Scientist: The target is a transcriptional regulator from Pseudomonas.

Target sequence: MSSIPPPTPPMDGLASAVEKAGGQSALAKILHCSPQAIQKWCARGRVPAERVISIESATGVPRHLLRPDLYLEALPNLDANDTPTPEEVAVR

Starting minibinder: SYDELLKINDKIDATRMDIEELEIAIAAGQASPAKLAALRQNRANLRALKREMRSAMRDLYKNGSPEDIKMGREMIKAAPSLMSPQ

Co-folded model of the target and the binder:
Amino acid sequence: MSSIPPPTPPMDGLASAVEKAGGQSALAKILHCSPQAIQKWCARGRVPAERVISIESATGVPRHLLRPDLYLEALPNLDANDTPTPEEVAVR
Amino acid sequence: SYDELLKINDKIDATRMDIEELEIAIAAGQASPAKLAALRQNRANLRALKREMRSAMRDLYKNGSPEDIKMGREMIKAAPSLMSPQ
Repeated sequence: MSSIPPPTPPMDGLASAVEKAGGQSALAKILHCSPQAIQKWCARGRVPAERVISIESATGVPRHLLRPDLYLEALPNLDANDTPTPEEVAVR
Repeated sequence: SYDELLKINDKIDATRMDIEELEIAIAAGQASPAKLAALRQNRANLRALKREMRSAMRDLYKNGSPEDIKMGREMIKAAPSLMSPQ
């Protein structure tokens, strides 16, 4: 159970993706799923891990905003251009 | 039909999310015989759904309109793991 209040911009990655696509139906068409599935993901507060990269590609919303539990924010290190995969992030 | 693919795809997404929740709970030390059994069942369900998807795609390719076939191909392009055996 989280004490974090509902959506801030980082925790609203899916909402941002819906907005950038032009609505739930528009995003559903791009992802080839039903608008009802997107509504269920919104209610659940989580997108399927398998969909994260597709949503990022379709909308430009970064993967760490969609699933912050799987992808770390790009933090400063020696090379700020690191773009890790989900498995690289999970291993770290 | 493409509508049939959408229904199967939605179930796959939901089943994968259920599997992830069980895996997280088990990794956090909450394993039980019931959770382990549920995990095995959901993994079996996912395999069955993927078989249904492959079958539905074959049927769509044989019997579907050109537009439905195009939409089905785009679905797989957007989510290649739907056709993955694992």

Colleague: All the structures and binding effects we discuss are computed, and none is measured.

Scientist: What does the substitution M71K do for the binder?

Colleague: Computed binding stays about level, so the starting design remains the current lead. In helix 3, methionine and lysine alike only graze the target's His32.

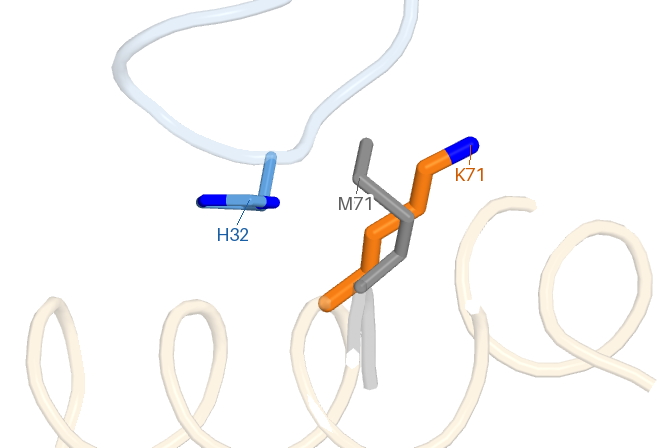
M71K beside target His32, with the old side chain in gray, the new one in orange and the target in blue. Only one of the repeated predictions is pictured each time, with dashes for its possible hydrogen bonds; only those that persist from model to model count as bonds in the text.

Scientist: And D10G, in helix 1?

Colleague: It is predicted to diminish binding and is dropped. Asp10 hydrogen-bonds to the side chain and backbone of target Ser34 and rests against Ala37. Glycine holds no steady contact, and binder Met17 also loses touch with target Arg46. Glycine's flexibility may loosen the helix as well.

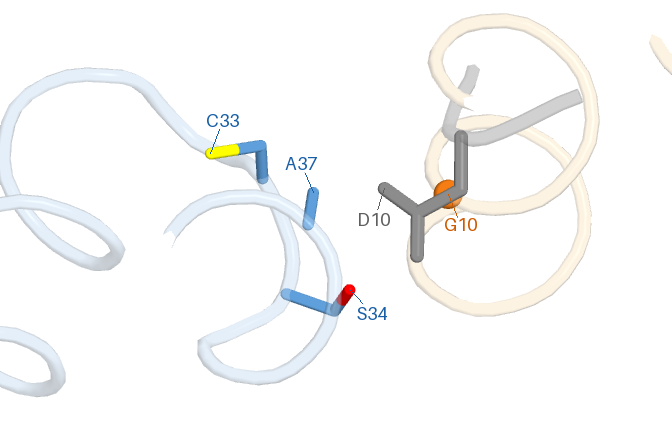
D10G with target Cys33, Ser34 and Ala37.

Scientist: What about its neighbor, with N9Q?

Colleague: That outperforms in silico and becomes the current lead. Gln9 keeps asparagine's hydrogen bond to the backbone of target His32, while also lying against Cys33 and Arg51 and hydrogen-bonding to the latter. The extra methylene probably supplies the reach. Binder Met75 eases away from His32.

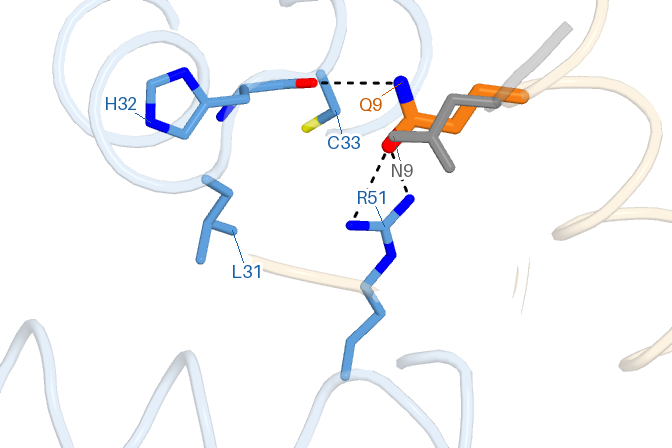
N9Q among target Leu31, His32, Cys33 and Arg51.

Scientist: How does I24L compare with that design?

Colleague: The model sees little difference, so Ile24 stays. Farther along helix 1, it brushes target Arg46, and leucine adds only a glancing contact with Asp69.

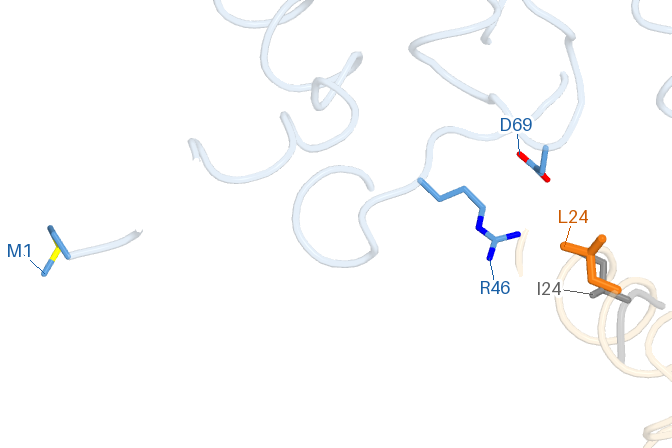
I24L with target Met1, Arg46 and Asp69.

Scientist: What happens with L6S?

Colleague: Computed binding goes down sharply, and Leu6 is kept. Early in helix 1, leucine nestles against target Cys33, whereas serine merely skims His32, Cys33 and Ser34. Binder Gln9 also loses its hydrogen bonds to the target and its Cys33 contact. New contacts from binder Tyr2, Met75 and Ala78 do not compensate. Leucine's nonpolar bulk may seat this whole stretch of helix.

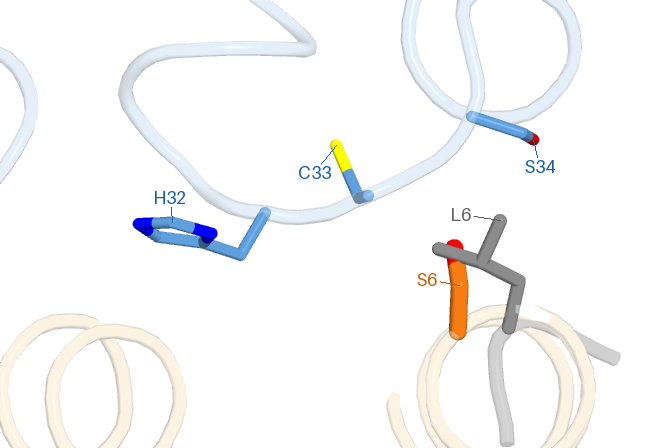
L6S facing target His32, Cys33 and Ser34.

Scientist: And if the step is E20Q?

Colleague: It is expected to hurt, so it is set aside. Glu20, in helix 1, forms a salt bridge with target Arg67, despite the like charge of nearby Asp69. Neutral glutamine has only faint contact with Ala49 and Arg67. Apparently the bridge is worth more than relief from that repulsion.

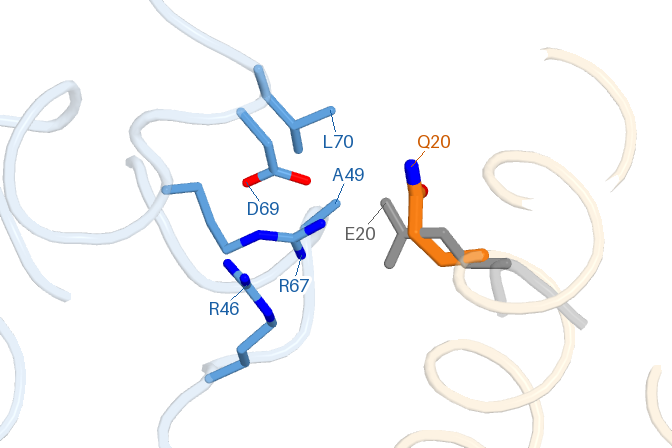
E20Q with target Arg46, Ala49, Arg67, Asp69 and Leu70.

Scientist: What about R16I, one helical turn earlier?

Colleague: It underperforms in silico, leaving Arg16 in place. Arginine lies along target Glu50, while isoleucine scarcely reaches Glu50 or Pro48, though binder Met17 gains contact with target Trp41. A long, positive side chain plausibly suits that acidic neighbor better.

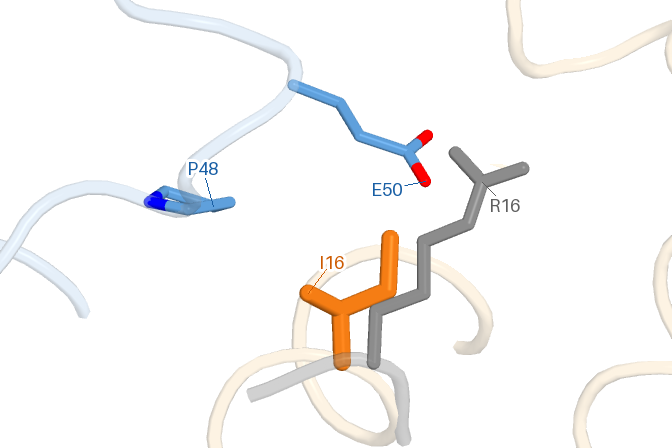
R16I near target Pro48 and Glu50.

Scientist: Over in helix 3, how does M75T fare?

Colleague: By the model, it is less likely to bind, and it is not kept. Both side chains only brush target His32, so the contacts don't explain the drop.

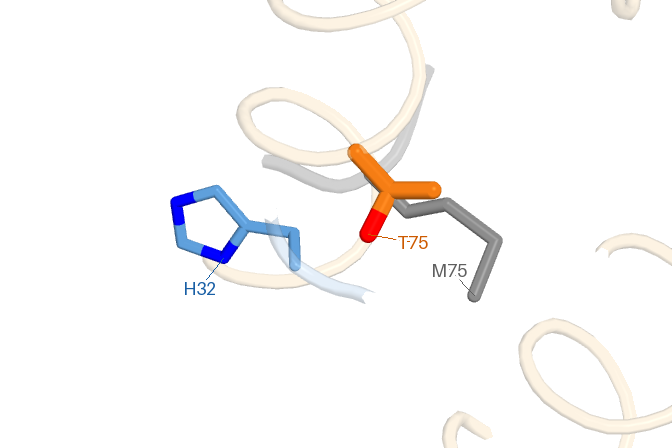
M75T beside target His32.

Scientist: And M75Y at the same position?

Colleague: This too is predicted to diminish binding and is dropped. Tyrosine presses against target His32, and binder Tyr2, Leu6 and Asp10 gain contacts. But binder Gln9 loses its hydrogen bonds to target His32 and Arg51 and its contact with Cys33, which may outweigh those gains.

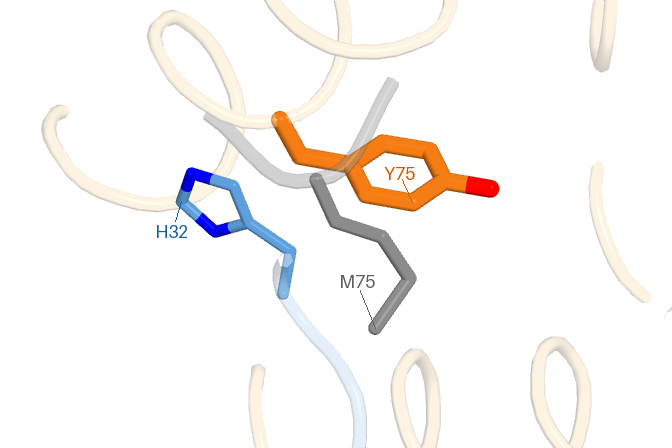
M75Y beside target His32.

Scientist: What does M75S give?

Colleague: About the same computed binding as the current lead, which keeps Met75. Serine settles against target His32, while binder Gln9 loses packing against target Cys33 and Arg51 but retains its hydrogen bonds. With serine tolerated and threonine not, size alone cannot explain this position.

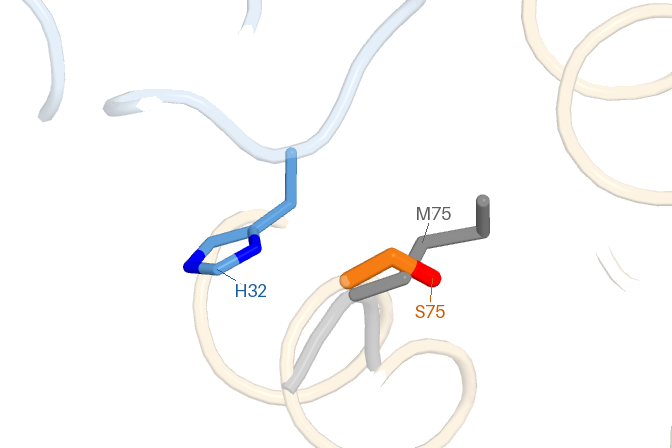
M75S beside target His32.

Scientist: How about E74Q, next door?

Colleague: It is expected neither to help nor to hurt, and is not adopted. Glutamate and glutamine both lean on target His32, suggesting that the charge matters little.

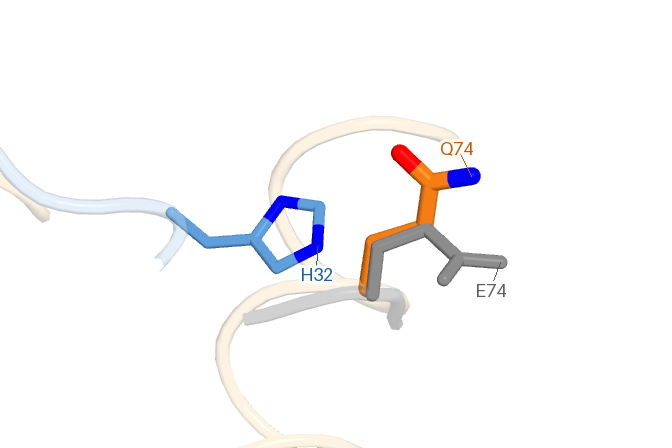
E74Q with target His32.

Scientist: Back in helix 1, what does E20M do?

Colleague: Computed binding goes down, so Glu20 stays. Methionine trades the salt bridge with target Arg67 for nonpolar contact with Leu70. Together with the glutamine result, this points to the value of a negative charge here.

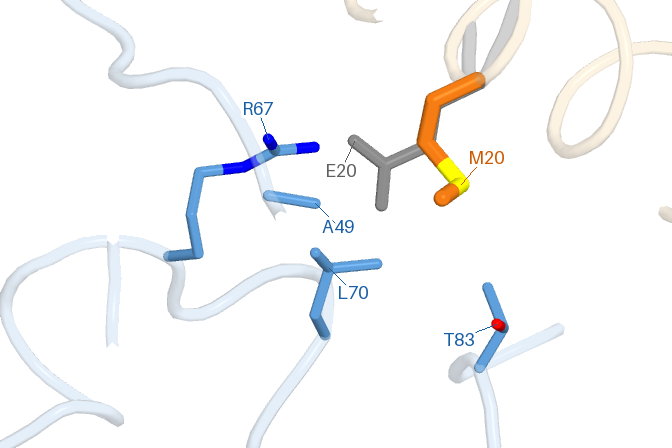
E20M, with the old binder laid onto the new pose, near target Ala49, Arg67, Leu70 and Thr83.

Scientist: And D13Y, in the middle of that helix?

Colleague: It is predicted to boost binding and joins N9Q in the current lead. Asp13 sits against target Trp41 and Pro48 and forms a salt bridge with Arg51. Tyrosine lies against all three and hydrogen-bonds to Arg51, while binder Gln9 gives up its own contacts with that arginine. An aromatic ring probably suits the tryptophan and proline surfaces better than a carboxylate, and tyrosine still offers a polar group.

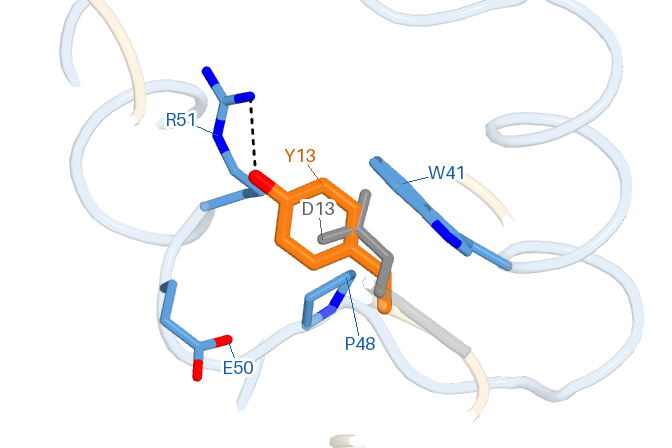
D13Y among target Trp41, Pro48, Glu50 and Arg51.

Scientist: What comes of adding A14V?

Colleague: Predicted binding hardly moves, so Ala14 remains. This helix 1 alanine just grazes target Arg44, and valine only skims Lys40 and Arg44. Binder Met17 loses contact with target Val47, at no evident cost.

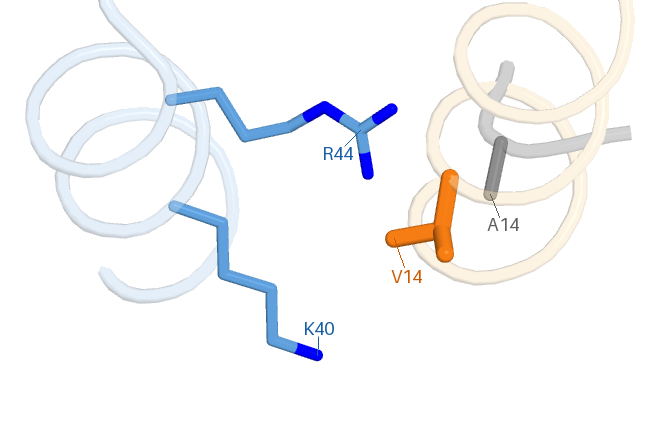
A14V near target Lys40 and Arg44.

Scientist: What about A79D, in the loop after helix 3?

Colleague: This step makes the design more likely to bind, by the model, and is carried forward. Alanine hardly reaches target Arg51, whereas aspartate rests against it. Their opposite charges may contribute, although no salt bridge is predicted.

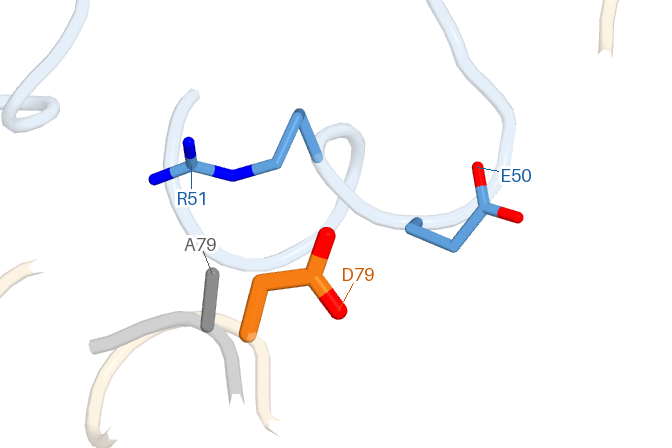
A79D near target Glu50 and Arg51.

Scientist: And E74A, in helix 3?

Colleague: It performs about equally in silico, so the current lead stands. Alanine touches target His32 as glutamate does. Given the similar result with glutamine, neither length nor charge seems important there.

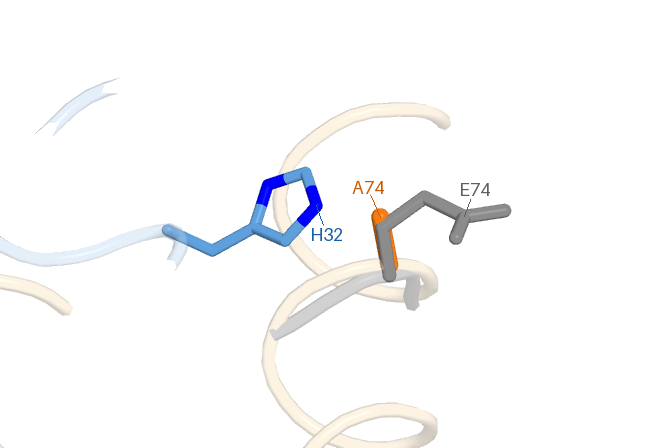
E74A with target His32.

Scientist: Which design comes out best overall?

Colleague: The one carrying N9Q/D13Y/A79D. It far outperforms the start in silico, and its interface is predicted with confidence.

Final sequence: SYDELLKIQDKIYATRMDIEELEIAIAAGQASPAKLAALRQNRANLRALKREMRSAMRDLYKNGSPEDIKMGREMIKADPSLMSPQ

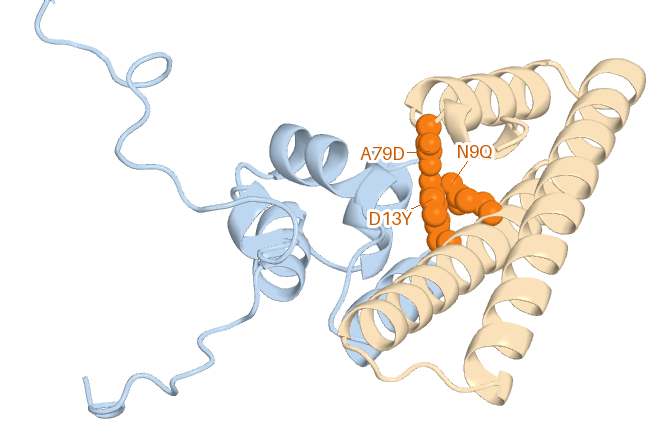
The final complex, with the target in pale blue, the binder in pale orange and the N9Q/D13Y/A79D side chains as orange spheres.

Scientist: So what does this target want from a binder?

Colleague: The predictions favor an interface carried mainly by helix 1. Near its start, they prefer nonpolar Leu6 against target Cys33 and Ser34, and Gln9 hydrogen-bonding to the target's His32 backbone. Binder Asp10 ends up in a salt bridge with target Lys40. In the middle, aromatic Tyr13 covers the target's Trp41, Pro48 and Arg51.

They also favor complementary charges: binder Arg16 with target Glu50, binder Glu20 with target Arg46 and Arg67, and the binder's loop Asp79 beside target Arg51. Binder Met17 lies across target Arg44 and Arg46 through Pro48, and binder Asp18 and Glu21 form salt bridges with Arg44, though no substitution tests those three positions.

By the model, the things to avoid in the binder are serine at 6, glycine at 10, isoleucine at 16, neutral replacements at 20, and threonine or tyrosine at 75. The substitutions tried at 14, 24, 71 and 74 make little predicted difference.